Student: The target is the ferrous iron transporter FeoA-like domain-containing protein: MQTLREAKCGQTVTVVKITGEGATKRRIMDMGITKGTQIYIRKVAPLGDPVEVTVRGYELSIRKADAEIILVE

The starting nanobody, numbered sequentially along its chain, is: QLQLVESGGGLVQPGGSLRLSCEASGFTMGLPIMGWYRQAPGKQRELVAFILVTGYTDYADSVKGRFTISRDNAKNTVYLQMNSLRPEDTAIYYCATSRHLTSDYESAFKYWGKGTPVTVSS

Predicted starting complex, target first:
Amino acid sequence: MQTLREAKCGQTVTVVKITGEGATKRRIMDMGITKGTQIYIRKVAPLGDPVEVTVRGYELSIRKADAEIILVE
Amino acid sequence: QLQLVESGGGLVQPGGSLRLSCEASGFTMGLPIMGWYRQAPGKQRELVAFILVTGYTDYADSVKGRFTISRDNAKNTVYLQMNSLRPEDTAIYYCATSRHLTSDYESAFKYWGKGTPVTVSS
């Protein structure tokens, strides 16, 4: 089990849990990232910020701070 | 090609209601975000409300409690129910959307309709 920030380009991962609390967790869930959501890693910038993904058929840029609290696989 | 077509604007008395619709065509999948902006004469365009594909909504403070945004994902259509209309709501209302979402929602909007005028006056 790893964070979304650590996921490799070309992988499809499944969300296990969103850690943390408050507005950041809620914002991530409002974007459609919840337990069981499949995420395809399109590109990871050199420092892991942002992580470019495909979720539910649309493209999403996920900043490092958000990617660090999304546990996958 | 993507097109956004607004409808439902018009002239209404203060206290009245209107329902705006915007149909997005040219897509084969759901849009991650749809929203409404407005621009009054001589003023900057401002966000009124947006709705995410998940159903999450947010509103400008000036319209909270009076306006309701909703969407029909099967039709790729977003609605704005405007109740308790005031003369200050007079503007051209624009539909907006995008295929790409960032975690700071508002920078996502890439596609815009031509607008539908709304006039609230006696």

Tutor: Every structure and binding effect here is computed, not measured.

Student: How does G30R look for binding?

Tutor: Promising: predicted binding improves, and this becomes the template, the best design so far. The start has no reliable pose, whereas Arg30 in CDR1 hydrogen-bonds to the backbone of target Arg56, pairs backbones with Gly57 and rests against Tyr58. Replacing flexible glycine may also steady the loop.

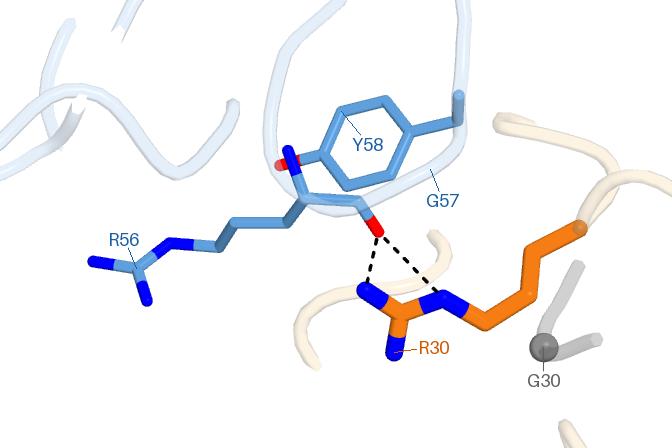
G30R beside target Arg56, Gly57 and Tyr58, with the old side chain gray, the new one orange and target residues blue. Throughout, dashed lines are the polar contacts of just the one model drawn; the discussion ignores those that don't recur across predictions.

Student: Does Y105I give the target a stronger partner than the template?

Tutor: No, a far weaker one is predicted. Tyr105 in CDR3 lies against the target's helical Arg27 and Met31, and with isoleucine no convincing pose emerges. Branching close to the backbone may fit poorly here.

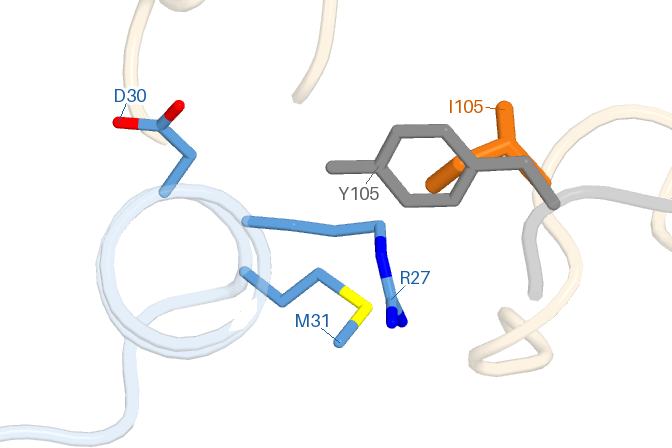
Y105I with target Arg27, Asp30 and Met31.

Student: Can I order H100K without losing binding?

Tutor: Yes, binding is expected to improve, so Lys100 joins the template. Like histidine, this CDR3 residue contacts target Glu59, but it adds a salt bridge to Glu52. A long, positive side chain seems to suit these acidic strand residues.

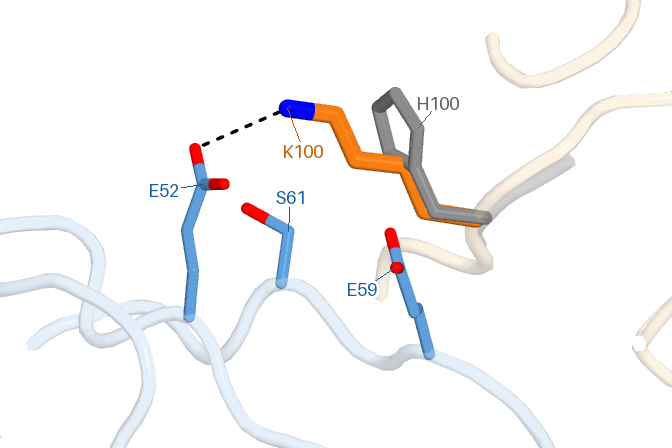
H100K with target Glu52, Glu59 and Ser61.

Student: How does M29Y/K100H look?

Tutor: Very poor; modelled binding deteriorates sharply. Binder Met29 sits against target Tyr58 and Glu59, while tyrosine only grazes Gly57. His100 gives up the bridge to target Glu52, and binder Arg30 loses its backbone pairing with Gly57. Both swaps probably contribute.

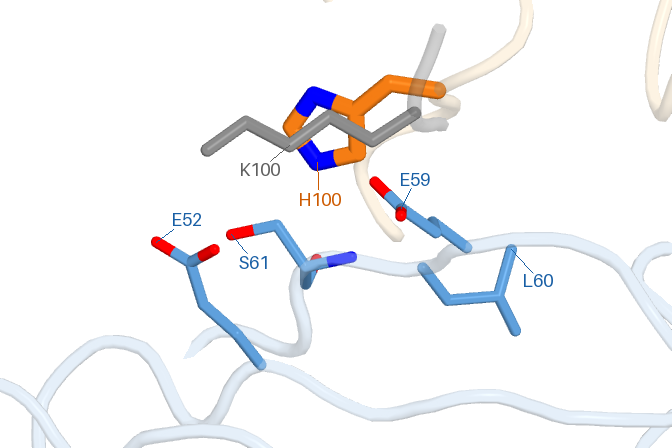
K100H with target Glu52, Glu59, Leu60 and Ser61.

Student: Does Y105V make a stronger partner?

Tutor: No, a much weaker one in the predictions. Tyrosine contacts target Arg27 and Met31 and, in this template, hydrogen-bonds to the Arg27 backbone. Valine leaves no dependable pose. Like isoleucine it is beta-branched, which again suggests a shape problem.

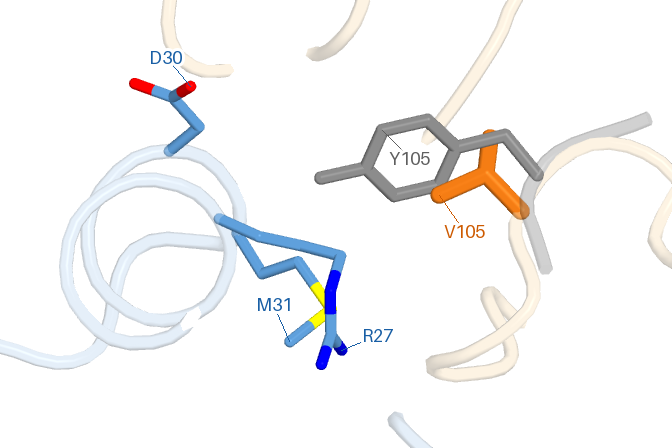
Y105V with target Arg27, Asp30 and Met31.

Student: Can I order L101W/Y105F without worrying about binding?

Tutor: No, predicted binding drops steeply, and the pose becomes uncertain. Leu101 in CDR3 nestles against target Met31 and Leu60 while its backbone bonds to Glu59 and Ser61. Tryptophan may crowd that strand pairing, and Phe105 lacks tyrosine's hydroxyl, but their effects cannot be separated.

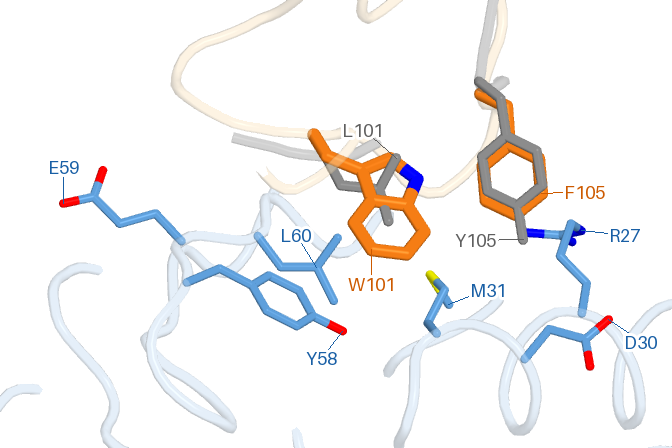
L101W/Y105F with target Arg27, Met31, Glu59 and Leu60.

Student: How does L101H look for binding?

Tutor: Very poor; computed binding falls heavily, with no trustworthy pose. Polar histidine probably cannot replace leucine against hydrophobic target Met31 and Leu60, where a snug fit may support the backbone bonds.

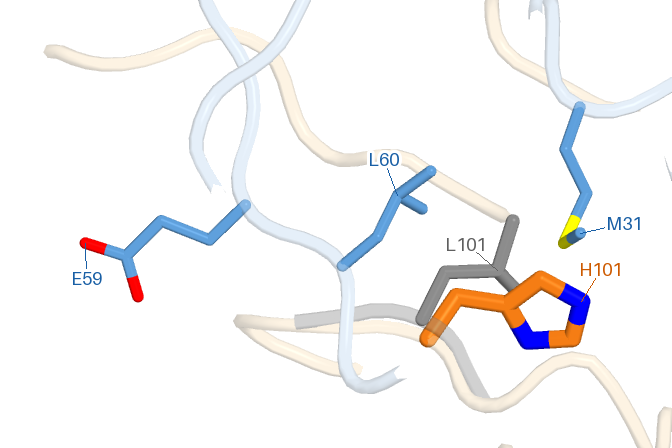
L101H with target Met31, Glu59 and Leu60.

Student: Would T54F give the target a stronger partner?

Tutor: No, a weaker one is expected. Thr54 in CDR2 touches target Asp30 and Met31 and hydrogen-bonds to the Asp30 backbone. Phenylalanine instead meets target Gly32, Arg56 and Tyr58, and binder Leu101 also reaches Tyr58. These contacts apparently do not repay the lost hold on the helix.

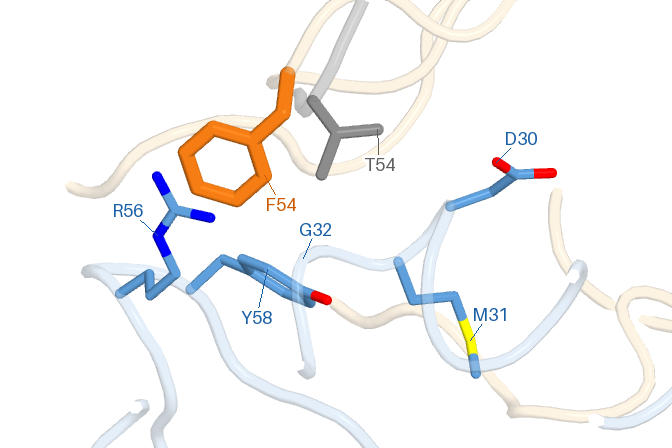
T54F with target Asp30, Met31, Gly32, Arg56 and Tyr58.

Student: Can I order M29F without losing binding?

Tutor: No, binding is predicted to drop. Methionine's contacts with target Tyr58 and Glu59 give way to a faint touch on Gly57, and binder Arg30 loses its bonds to target Arg56 and Gly57. A rigid ring may displace CDR1 where a flexible chain fits.

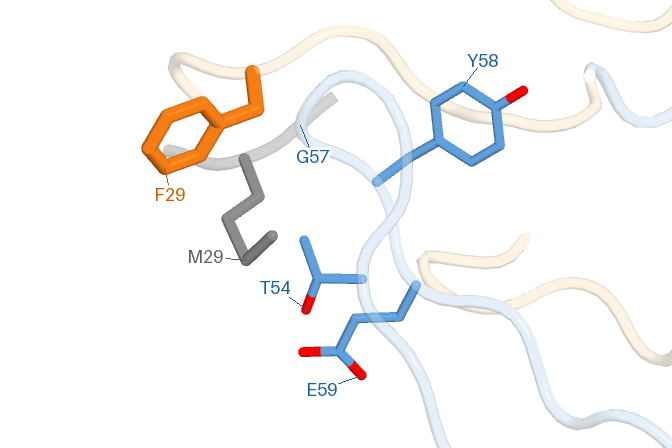
M29F with target Gly57, Tyr58 and Glu59.

Student: How does V53I/T54K look?

Tutor: Very poor; modelled binding is far worse, without a credible pose. In the template, Val53 leans on target Tyr58 and Thr54 bonds to the target's Asp30 backbone. Larger side chains may disturb this fit, though either swap could be responsible.

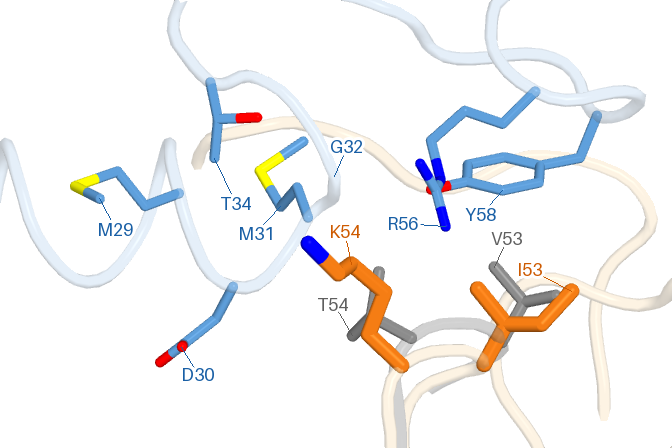
V53I/T54K with target Asp30, Met31, Arg56 and Tyr58.

Student: Does S103D make a stronger partner?

Tutor: No, a roughly equivalent one is predicted, so serine stays. Ser103 in CDR3 touches target Met31 and hydrogen-bonds to Asp66. Aspartate contacts target Arg27 and forms a salt bridge with Arg63, but sits near negative Asp66. Binder Thr54 also loses contact with Met31, and Tyr105 its packing against Arg27. Gains and losses seem to cancel.

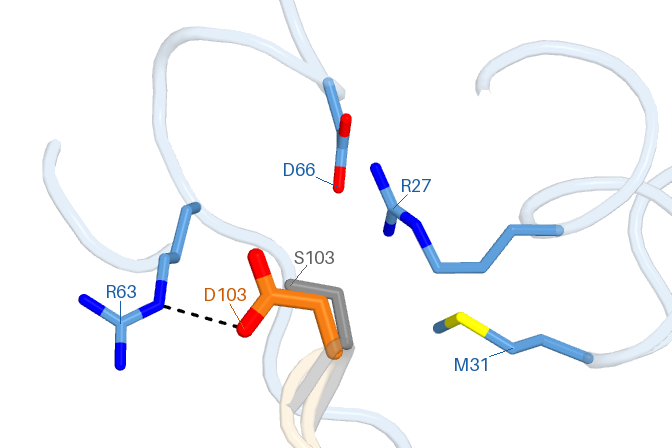
S103D with target Arg27, Met31, Arg63 and Asp66.

Student: Can I order P32R/T102Q without risking binding?

Tutor: No, expect a large loss, with no settled pose. Pro32 in CDR1 rests on target Tyr58, while Thr102 in CDR3 only brushes target Met31 and Ser61. Losing proline's rigid ring could matter, but neither swap is tested alone.

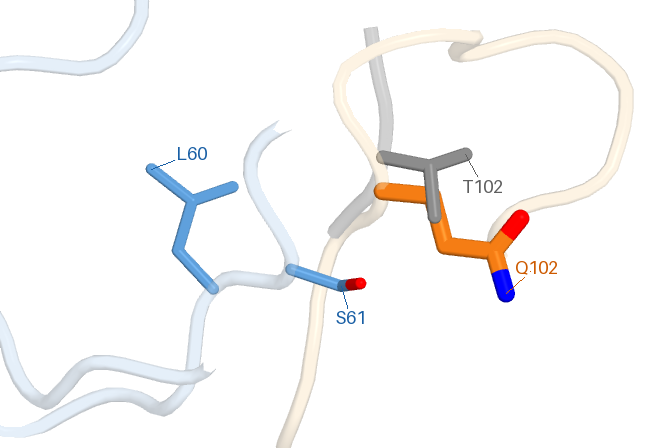
T102Q with target Leu60 and Ser61.

Student: How does S103P look for binding?

Tutor: Unremarkable, with predicted binding about unchanged and the template kept. Proline trades serine's contacts with target Met31 and Asp66 for Ser61 and Arg63. Binder Met29 loses target Tyr58 and Glu59, and binder Arg30 its bond to Arg56. The contacts don't explain why this costs so little.

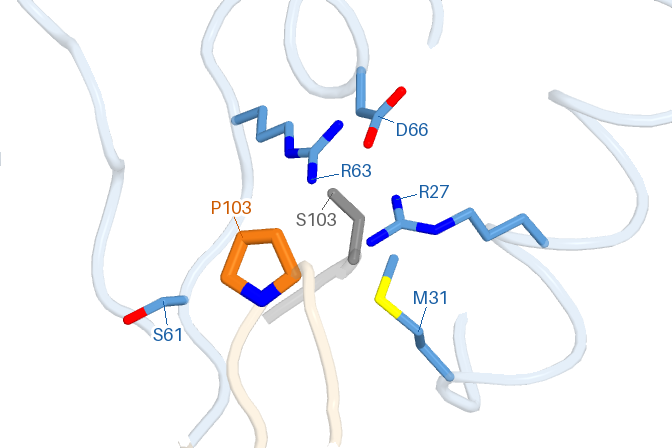
S103P with target Met31, Ser61, Arg63 and Asp66.

Student: Does R30I/Y56K give the target a stronger partner?

Tutor: Yes, a stronger one is predicted, and both swaps enter the template. Ile30 keeps the backbone pairing with target Gly57 but drops the bond to Arg56. Lys56 in CDR2 contacts target Asp30, as tyrosine does, and binder Asp104 now reaches target Arg63. Positive charge beside Asp30 may help, though this trial alone cannot assign credit.

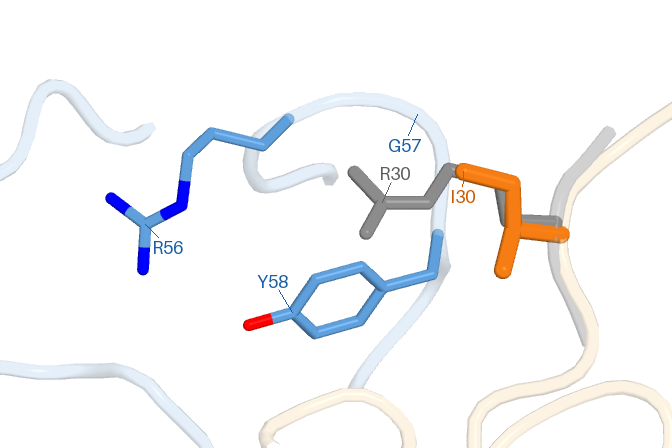
R30I with target Arg56, Gly57 and Tyr58.

Student: Can I order I30R without losing binding?

Tutor: Yes, binding is expected to hold steady, and Ile30 stays. Arginine regains the bond to target Arg56 and lies against Gly57 and Tyr58, to no clear benefit. The backbone pairing with Gly57, which both residues make, may matter more.

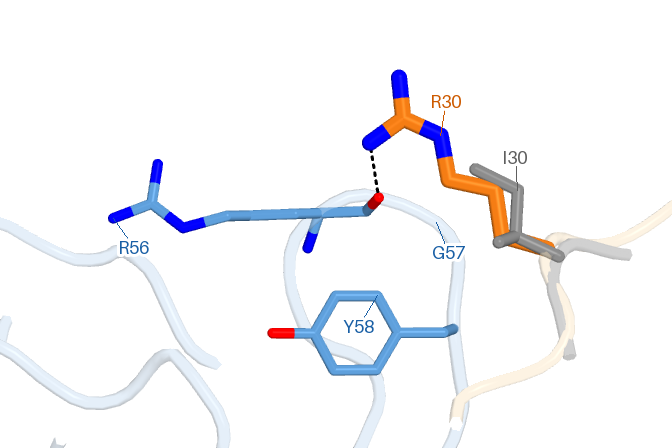
I30R with target Arg56, Gly57 and Tyr58.

Student: How does K56Y look?

Tutor: Very poor; computed binding deteriorates greatly, pointing to Lys56 as the source of the R30I/Y56K gain. Both side chains touch target Asp30, so contacts alone don't explain it. Charge attraction is plausible, although no salt bridge appears.

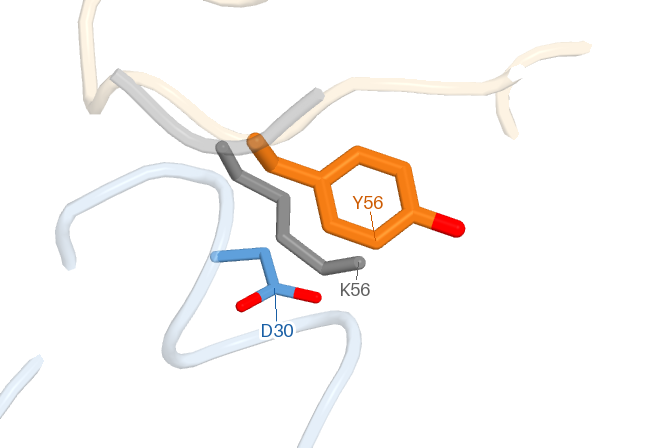
K56Y with target Asp30.

Student: Would M29F/K56Y make a stronger partner?

Tutor: No, a far weaker one is modelled. Binder Met29 fits against target Gly57, Tyr58 and Glu59, whereas phenylalanine merely skims Gly57 and Glu59. Tyr56 still meets target Asp30, but without a charge. Each swap is also unfavorable alone.

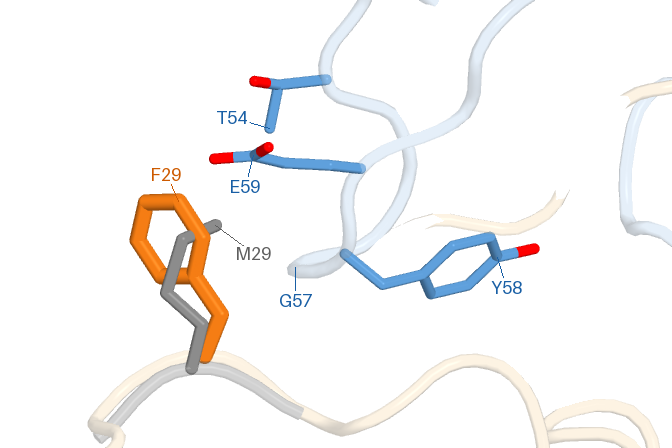
M29F with target Gly57, Tyr58 and Glu59.

Student: Can I order Y105E without worrying about binding?

Tutor: Yes, predicted binding stays about level, and the template keeps tyrosine. Glutamate gives up the packing against target Arg27 and Met31 and only just reaches Arg27, so the ring seems dispensable. Its lack of beta-branching, or its charge near Arg27, may explain why it fares better than isoleucine or valine.

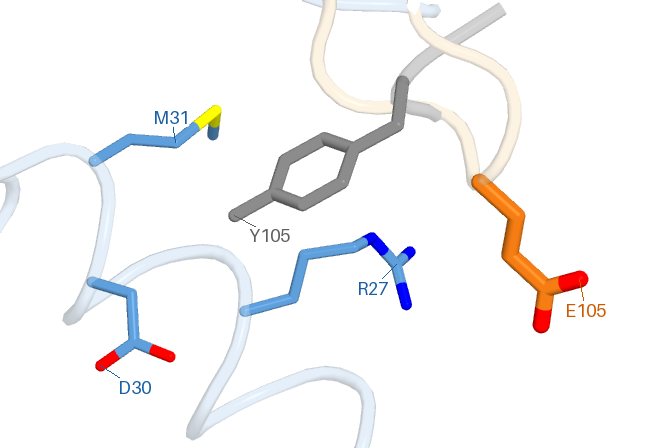
Y105E with target Arg27, Asp30 and Met31.

Student: Which design comes out best?

Tutor: The one carrying G30I/Y56K/H100K, predicted to bind far better than the start, with a confidently modelled interface: QLQLVESGGGLVQPGGSLRLSCEASGFTMILPIMGWYRQAPGKQRELVAFILVTGKTDYADSVKGRFTISRDNAKNTVYLQMNSLRPEDTAIYYCATSRKLTSDYESAFKYWGKGTPVTVSS

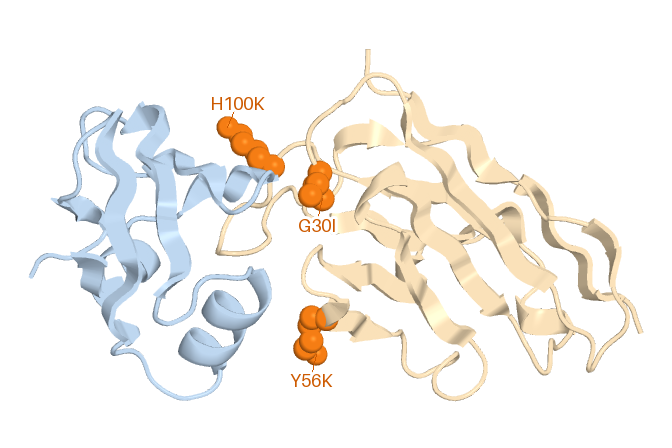
The final complex, with the target pale blue, the binder pale orange and side chains that differ from the start as orange spheres.

Student: What does this target want from a binder?

Tutor: The predictions favor backbone pairing with target Gly57, Glu59 and Ser61, made by binder positions 30, 101 and 103. Around it, they favor leucine at 101 against target Met31 and Leu60, flexible methionine at 29 beside target Tyr58, and threonine at 54 bonding to the target's Asp30 backbone. Lysines at 56 and 100 suit the acidic target residues Asp30 and Glu52. Binder Pro32 and Val53 also contact Tyr58, though their individual importance is unresolved.

Position 30 accepts isoleucine or arginine, 103 serine, aspartate or proline, and 105 tyrosine or glutamate. The predictions argue against aromatic rings at 29, 54 and 56, histidine at 100 or 101, and isoleucine or valine at 105.